How can an antibody loop grip a surface made of both greasy side chains and polar groups that are costly to strip of water? This site on RuvA, a bacterial DNA repair protein, posed that problem: its strands offered aliphatic and aromatic side chains alongside backbone hydrogen-bonding groups, with arginines nearby.

Target sequence: MLNIRAPHVWIVRVQGESMRDAGIYDGGVLIVDRSITARTGQIVLAYVDNQPLVKRLAKAPDDRWLLESAHPDYKTITPDQYGSIDVFGVVTWDLTKHVR

Starting nanobody: QVQLVESGGGLAKPGGSLRLSCVATGTISSINDAGWYRQAPGKDRELVAEITADGRTQYADSVKGRFTISRDDAKNAVYLQMSDLKSEDTAVYYCNIILVERSPNVDMFNEYWGQGTRVTVSS

A model of the two together, with the target as the first chain:
């Protein structure tokens, strides 16, 4: 059930194409739920060095988070490339607009 | 950490005026959409007035021509000017604000409610 009025639920509009192959496009609208414990394979909103990004979570061999894009031109963000990471919440819905 | 600070309620006589204020504090986010709702004793909360980011307004039929919603983006504030008050306007009034935080990669929206301010209209 979609519950957009809960205090842990955030509406997020995305800029850019880094998650295009996951069906998330420039101007796309996502529902982010802060109550869900993030797991490998999920798409999340995370603060990386205080910048919010939408990426897919994965694990490095040393158990630290990797942040994967869904676009061939965007590199995975590895633990050597960030000073801090805070997973804000898990993307639960992608609201695709079909009328222009 | 976000707080909506409501003020301007109180006691008024029929035909009188009050101005409600709602200021969003504790945030660098700005107001995207905002509105005022009210709840009289024993009744459900109802929309009174709303204002969008581009300034479009909508009013409940019961208050049209008597109430005016406005916003001041520099102060992160929303106002409700209440004129020609009637006894049926007696209620607790709640500010409702959708804040937006903009960044290069995402814009983030969340909804907030004020604690309520009491308006009593009586002789």
């Amino acid at each position: 059930m979609l519950n957009i009025r809960a205090p842990h639920v955030w509406i997020v509009r995305v800029q850019g194409e880094s998650m295009r192959d996951a069906g998330i496009y420039d101007g796309g609208v996502l529902i982010v739920d802060r109550s869900i414990t993030a797991r490998t394979g999920q798409i999340v909103l995370a603060y990386v060095d205080n910048q919010p990004l939408v990426k897919r979570l994965a694990k490095a061999p040393d158990d630290r988070w990797l942040l994967e894009s869904a676009h061939p031109d965007y590199k995975t963000i590895t633990p050597d490339q960030y000073g801090s990471i805070d997973v804000f919440g898990v993307v639960t819905w992608d609201l695709t607009k079909h009328v222009r | 950490q976000v707080q909506l600070v409501e003020s301007g309620g109180g006691l008024a006589k029929p035909g009188g005026s009050l101005r409600l204020s709602c200021v969003a504090t504790g945030t660098i986010s700005s107001i995207n959409d905002a509105g005022w709702y009210r709840q009289a004793p024993g009744k459900d909360r109802e929309l009174v007035a709303e204002i969008t980011a581009d300034g479009r307004t909508q009013y409940a039929d019961s208050v049209k021509g008597r109430f005016t919603i406005s916003r001041d983006d520099a102060k992160n504030a929303v106002y409700l000017q209440m004129s020609d008050l009637k006894s049926e306007d007696t209620a607790v009034y709640y500010c409702n604000i959708i804040l937006v935080e903009r960044s290069p990669n995402v814009d983030m929206f969340n909804e907030y409610w004020g604690q309520g301010t009491r308006v009593t209209v009586s002789s």

All structures and outcomes here came from prediction, not measurement, and may not reflect real binding. Numbering is sequential along each chain, not an antibody scheme. Every replacement lay in the nanobody's third binding loop, CDR3, and each design was compared with the parent sequence, the best found up to that point.

## Design 1

When p.Ser103Ala + p.Pro104Leu was introduced, the predicted complex was about as tight as before. Alanine rested on RuvA's Pro52 as serine had, and leucine, like proline, only grazed the target, suggesting some tolerance here. The parent sequence stayed.

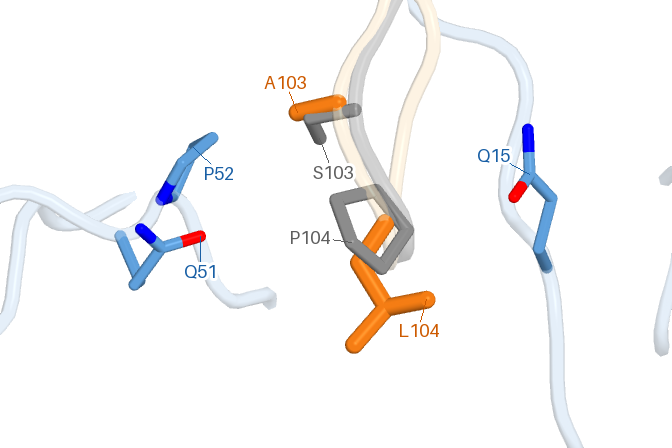
p.Ser103Ala + p.Pro104Leu near RuvA's Gln15, Gln51 and Pro52, with old side chains gray, new ones orange and target residues blue. Here and below, any dashes link polar atoms that lie close in one sampled model; the text follows the consensus of the predictions, so the two can differ.

## Design 2

In predicted binding, p.Glu101Met + p.Met108Val was a step backward. Met101 gained packing against RuvA's Tyr47 and Pro52. However, Met108 had spanned the target's Trp10, Leu45, Tyr47 and Phe88, whereas valine reached only Trp10 and Val12, probably being too short for this hydrophobic patch.

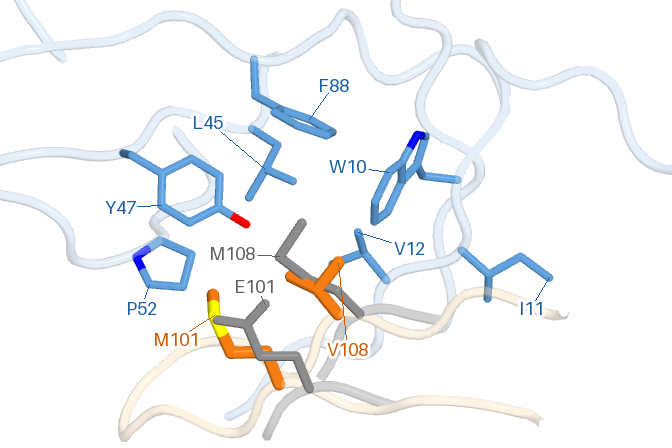
p.Glu101Met + p.Met108Val with RuvA's Trp10, Leu45, Tyr47 and Phe88.

## Design 3

Applied to the parent sequence, p.Val106Trp + p.Met108Ile strongly disfavored predicted binding, leaving no reliable placement. Val106 had nestled against RuvA's Val12, Val14, Leu45 and Pro52. Tryptophan may have crowded that space, or branched isoleucine may have lacked methionine's reach.

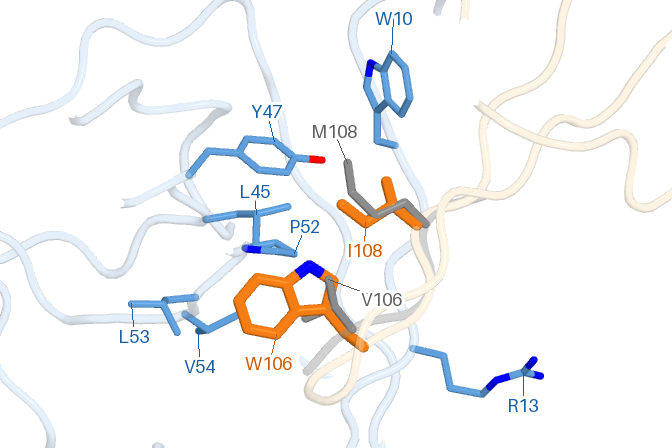
p.Val106Trp + p.Met108Ile with RuvA's Trp10, Leu45 and Pro52.

## Design 4

For p.Asp107Lys + p.Phe109Ile, the prediction was a large loss of affinity, with the complex unresolved. Asp107 had formed a salt bridge with RuvA's Arg13, which lysine would be expected to repel. Phe109's ring, which had covered the target's Ile11 and Arg13, was also gone.

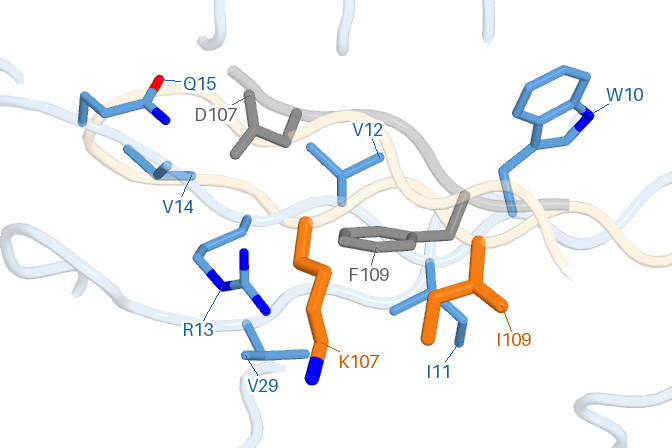
p.Asp107Lys + p.Phe109Ile, laid onto the earlier design's pose, with RuvA's Ile11, Arg13 and Gln15.

## Design 5

The p.Asp107Asn + p.Asn110Ser variant was predicted to bind far less strongly and found no convincing position. Asparagine kept aspartate's shape without its attraction to RuvA's Arg13, while serine shortened a side chain that had leaned on the target's Trp10. Either could have mattered.

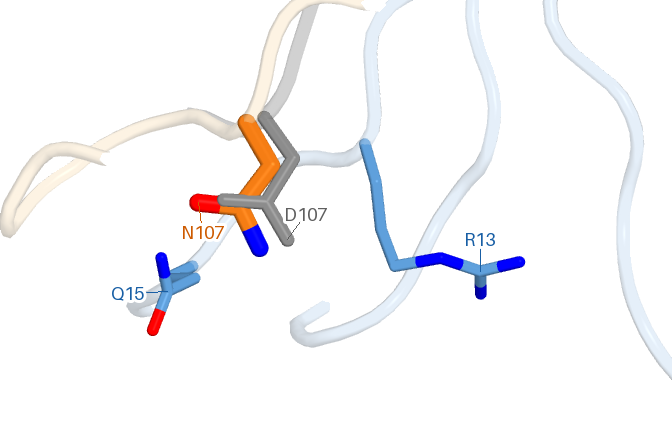
p.Asp107Asn with RuvA's Arg13 and Gln15.

## Design 6

When p.Ile98Met + p.Phe109Tyr was introduced, the modelled complex was tighter, and this became the parent sequence. Neither residue at 98 touched the target steadily. Tyr109 kept the backbone hydrogen bond and packing with RuvA's Ile11 but no longer lay against Arg13. The binder's Asn110 gained a hydrogen bond to the target's Val9 backbone, possibly contributing, though neither replacement could be credited alone.

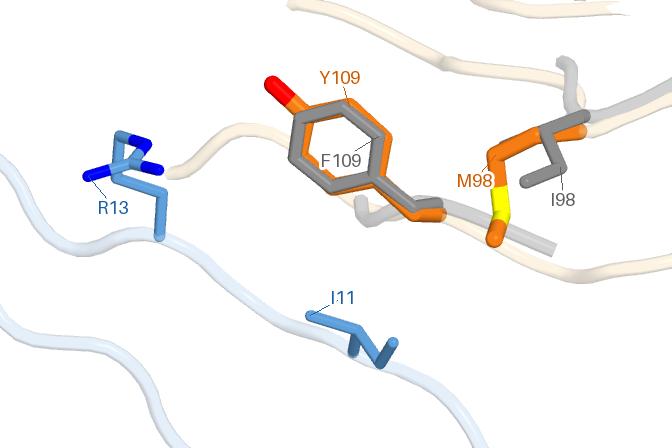
p.Ile98Met + p.Phe109Tyr with RuvA's Ile11 and Arg13.

## Design 7

In predicted binding, p.Pro104Gln + p.Met108Phe was a long step backward, without a dependable complex. A rigid ring may have fitted poorly where flexible methionine had threaded among RuvA's Trp10, Leu45, Tyr47, Pro52 and Phe88. Losing proline could also have loosened the loop.

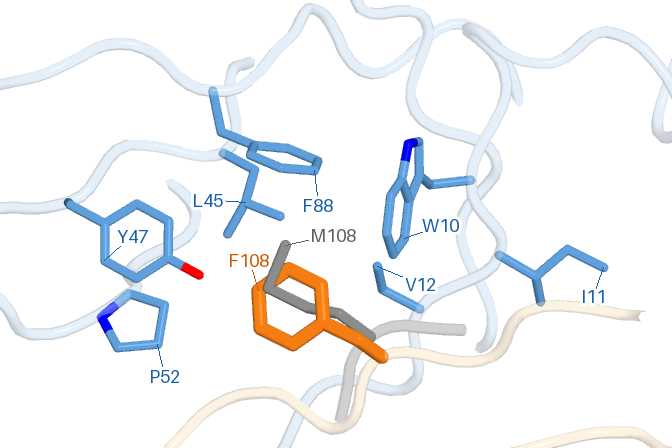
p.Met108Phe with RuvA's Trp10, Leu45, Tyr47 and Phe88.

## Design 8

Applied to the parent sequence, p.Tyr109Thr + p.Glu111Val heavily disfavored predicted binding, and the placement became uncertain. Threonine offered much less surface than tyrosine to RuvA's Ile11. Valine removed a negative charge near the target's Arg5, although Glu111 had only brushed it in this parent.

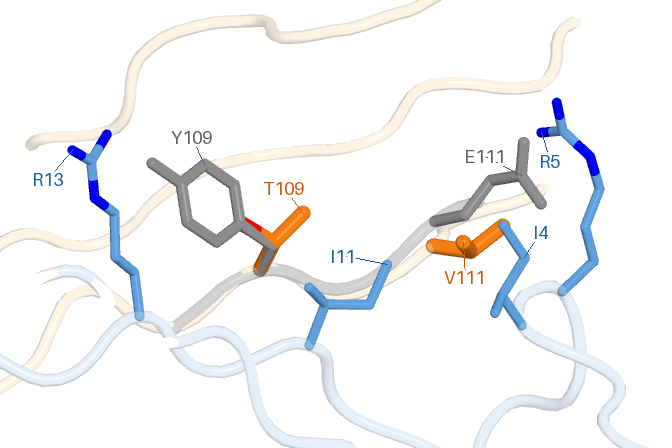
p.Tyr109Thr + p.Glu111Val with RuvA's Arg5 and Ile11.

## Design 9

For p.Asp107Tyr + p.Asn110Met, the prediction was a steep loss of affinity, with no trustworthy arrangement. Asp107 had hydrogen-bonded to RuvA's Gln15, and Asn110 to its Val9 backbone. Larger, less polar side chains plausibly disrupted those interactions.

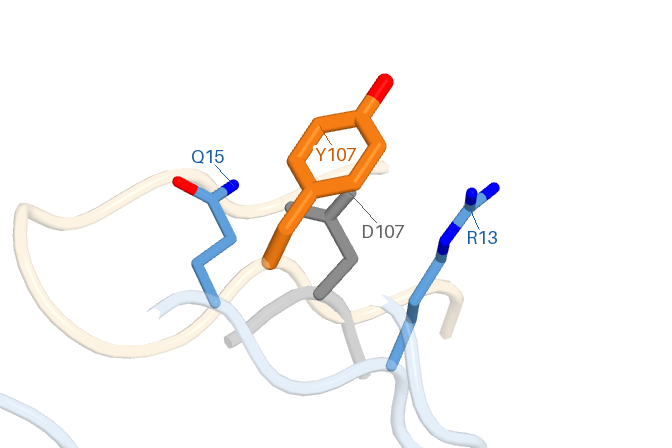
p.Asp107Tyr with RuvA's Arg13 and Gln15.

## Design 10

The p.Val106Ile + p.Tyr109Ser variant was predicted to bind much less strongly. Ser109 preserved the backbone bond to RuvA's Ile11 but lost the packing, suggesting that backbone pairing was not enough. Ile106 touched the target's Val14 but lost Leu45 and the backbone bond to Gln15.

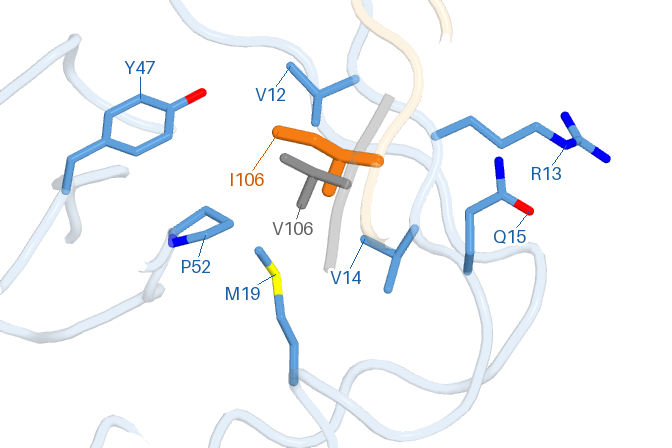
p.Val106Ile with RuvA's Val12, Val14, Gln15 and Pro52.

## Design 11

When p.Met98Val + p.Asn110Trp was introduced, the predicted complex was far weaker and could not be placed reliably. Met98 had made no lasting target contact. Tryptophan may have been too bulky where Asn110 had fitted between RuvA's Val9 backbone and Trp10.

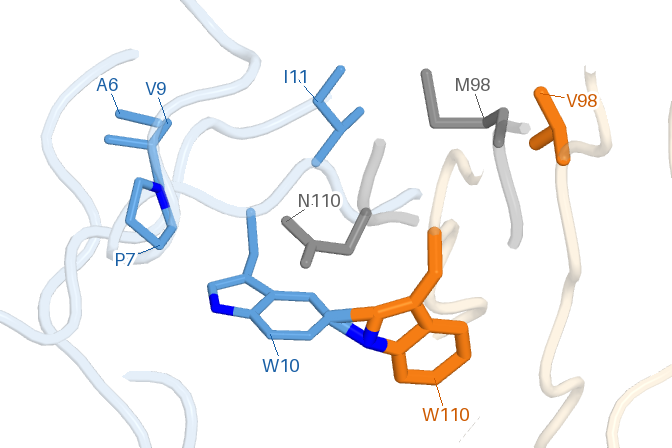
p.Met98Val + p.Asn110Trp with RuvA's Pro7, Val9 and Trp10.

## Design 12

In predicted binding, p.Asp107Tyr + p.Tyr109Thr was a major setback, yielding no credible complex. Both positions had paired with RuvA's strand, at Arg13 and Ile11 respectively. Losing the carboxylate and the neighboring ring together probably undermined that pairing.

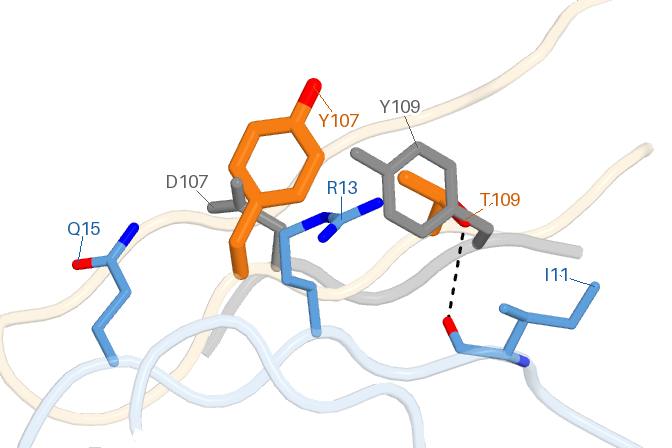
p.Asp107Tyr + p.Tyr109Thr with RuvA's Ile11, Arg13 and Gln15.

## Design 13

Applied to the parent sequence, p.Ser103Thr + p.Asp107Tyr disfavored predicted binding. Thr103 still met RuvA's Pro52. Tyr107 retained the backbone bond to the target's Arg13 but merely packed against Gln15, where aspartate had hydrogen-bonded. Tyrosine could thus be accommodated, though it apparently served less well.

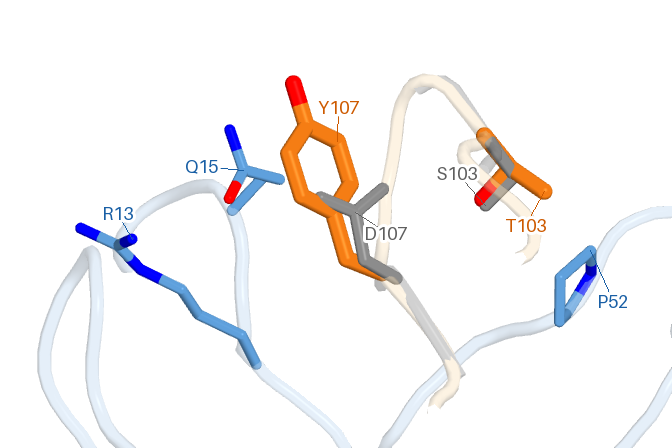
p.Ser103Thr + p.Asp107Tyr with RuvA's Arg13, Gln15 and Pro52.

## Design 14

For p.Asn105Tyr + p.Asn110His, the prediction was a gain of affinity, and this became the parent sequence. Tyr105 kept the backbone bond to RuvA's Gln15 and extended its packing from Leu53 to Gln51. His110 preserved asparagine's contacts with the target's Val9 and Trp10, adding packing on Pro7 and a hydrogen bond to that proline's backbone. Both rings added surface without sacrificing polar contacts, so either may have helped.

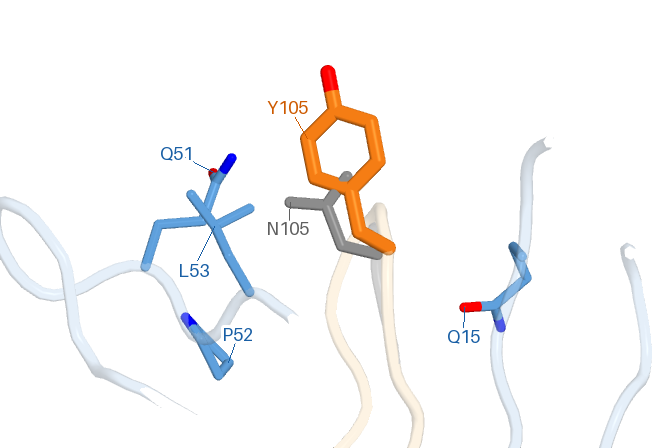
p.Asn105Tyr with RuvA's Gln15, Gln51 and Leu53.

## Design 15

The p.Tyr109Ser + p.Tyr112Gly variant was predicted to bind far less strongly. Serine again held the backbone of RuvA's Ile11 without covering its side chain, the likely main cost. Glycine gave up a faint contact with the target's Trp10 and may have made the loop more flexible.

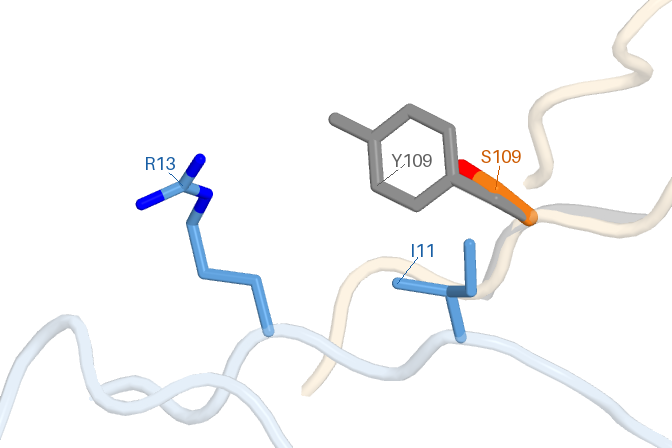
p.Tyr109Ser with RuvA's Ile11 and Arg13.

## Design 16

When p.Ser103Ala + p.Tyr112Asp was introduced, the modelled complex was weaker. Ala103 still rested on RuvA's Pro52, while Asp112 lost tyrosine's light touch on Trp10. The binder's Val106 and His110 lost hydrogen bonds to the target's Gln15 and Pro7, hinting that Tyr112 had supported the loop's shape.

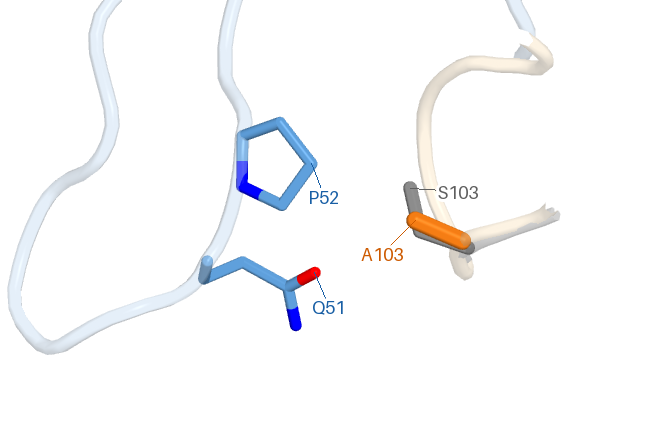
p.Ser103Ala with RuvA's Gln51 and Pro52.

## Design 17

In predicted binding, p.Pro104Ser + p.Val106Asn fell behind the parent sequence. Position 104 remained peripheral. Asn106 hydrogen-bonded to the backbone of RuvA's Gln15 and Pro52 but surrendered valine's packing on Leu45 and Pro52. The new bonds probably did not repay putting an amide in hydrophobic surroundings.

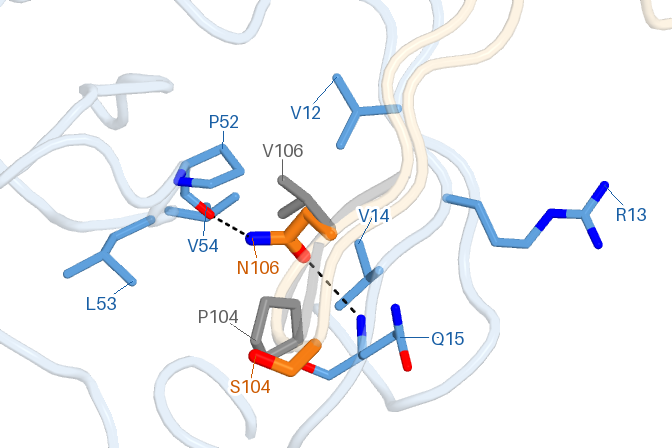
p.Pro104Ser + p.Val106Asn with RuvA's Val12, Gln15 and Pro52.

## Design 18

Applied to the parent sequence, p.Val106Ile + p.Tyr109Leu disfavored predicted binding. Leu109 covered RuvA's Ile11 and Arg13, perhaps explaining why the loss was smaller than with serine. Ile106 again lost the target's Leu45 and the Gln15 backbone bond, suggesting that even one extra carbon disturbed the fit.

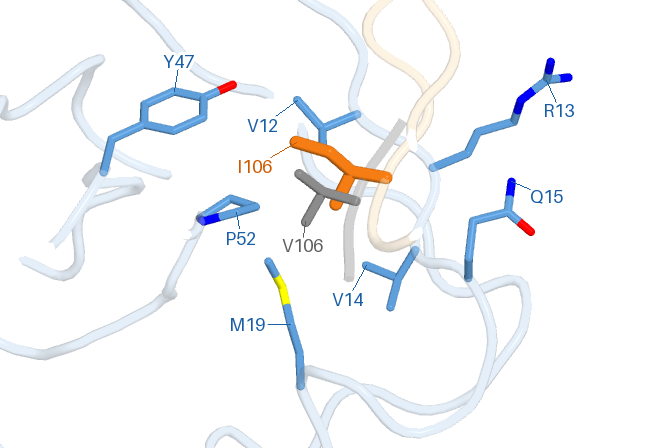
p.Val106Ile with RuvA's Val12, Gln15 and Pro52.

## Design 19

For p.Glu101Trp + p.Glu111Ser, the prediction was a gain of affinity, and both replacements were kept. Trp101 exchanged a hydrogen bond to RuvA's Tyr47 for packing on Trp10. Ser111 lay against the target's Arg5, with which glutamate had formed a salt bridge in this parent. Arg5 gained hydrogen bonds from the binder's Asn96 and framework Tyr37, and the binder's His110 added one to Trp10. The smaller serine may have let Arg5 settle closer, though the two effects were not separated.

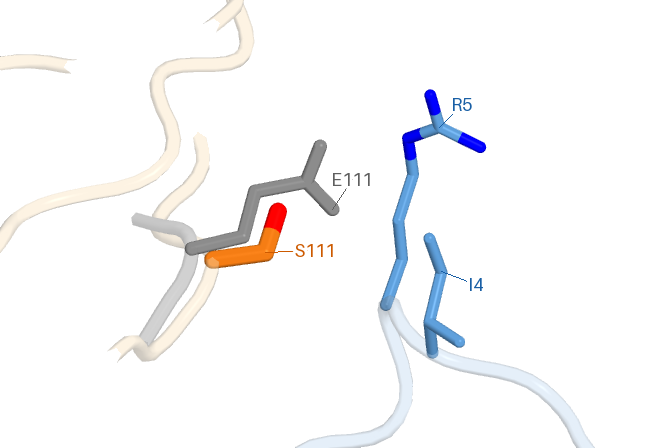
p.Glu111Ser with RuvA's Ile4 and Arg5.

## The resulting interface

Design 19 was the best overall, with a confidently modelled interface and far better predicted binding than the start. It carried p.Ile98Met + p.Glu101Trp + p.Asn105Tyr + p.Phe109Tyr + p.Asn110His + p.Glu111Ser.

Final nanobody: QVQLVESGGGLAKPGGSLRLSCVATGTISSINDAGWYRQAPGKDRELVAEITADGRTQYADSVKGRFTISRDDAKNAVYLQMSDLKSEDTAVYYCNIMLVWRSPYVDMYHSYWGQGTRVTVSS

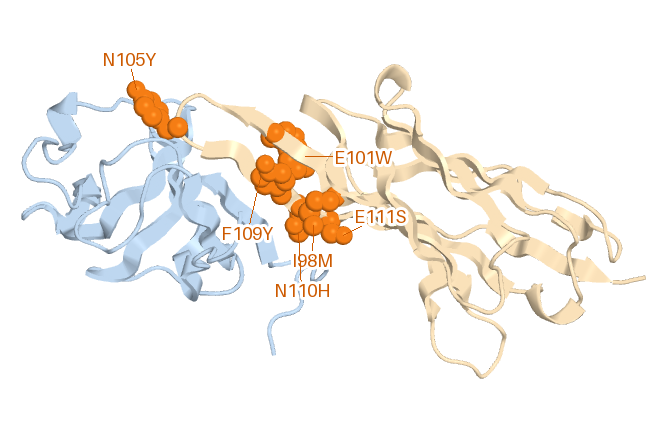
The final complex, with RuvA pale blue, the nanobody pale orange and side chains differing from the start as orange spheres.

The predictions favored a loop that paired its backbone at 105, 107 and 109 with RuvA's Gln15, Arg13 and Ile11. At the center, they favored compact valine at 106 against the target's Val12, Leu45 and Pro52, and flexible methionine at 108 across its patch of Trp10, Leu45, Tyr47 and Phe88. Aspartate suited 107, beside RuvA's Arg13 and Gln15, and an aromatic ring suited 109, over its Ile11.

Around that core, the favored designs had tyrosine at 105 on RuvA's Gln51 and Leu53, histidine at 110 bonding to its Pro7 and Val9 backbone, tryptophan at 101 on its Trp10, and serine at 111 beside its Arg5.

Because replacements came in pairs, the cautions remain inferences. The predictions argued against larger or polar residues at 106, branched or aromatic ones at 108, losing the carboxylate at 107, small residues at 109, a very bulky one at 110, and removing the ring at 112.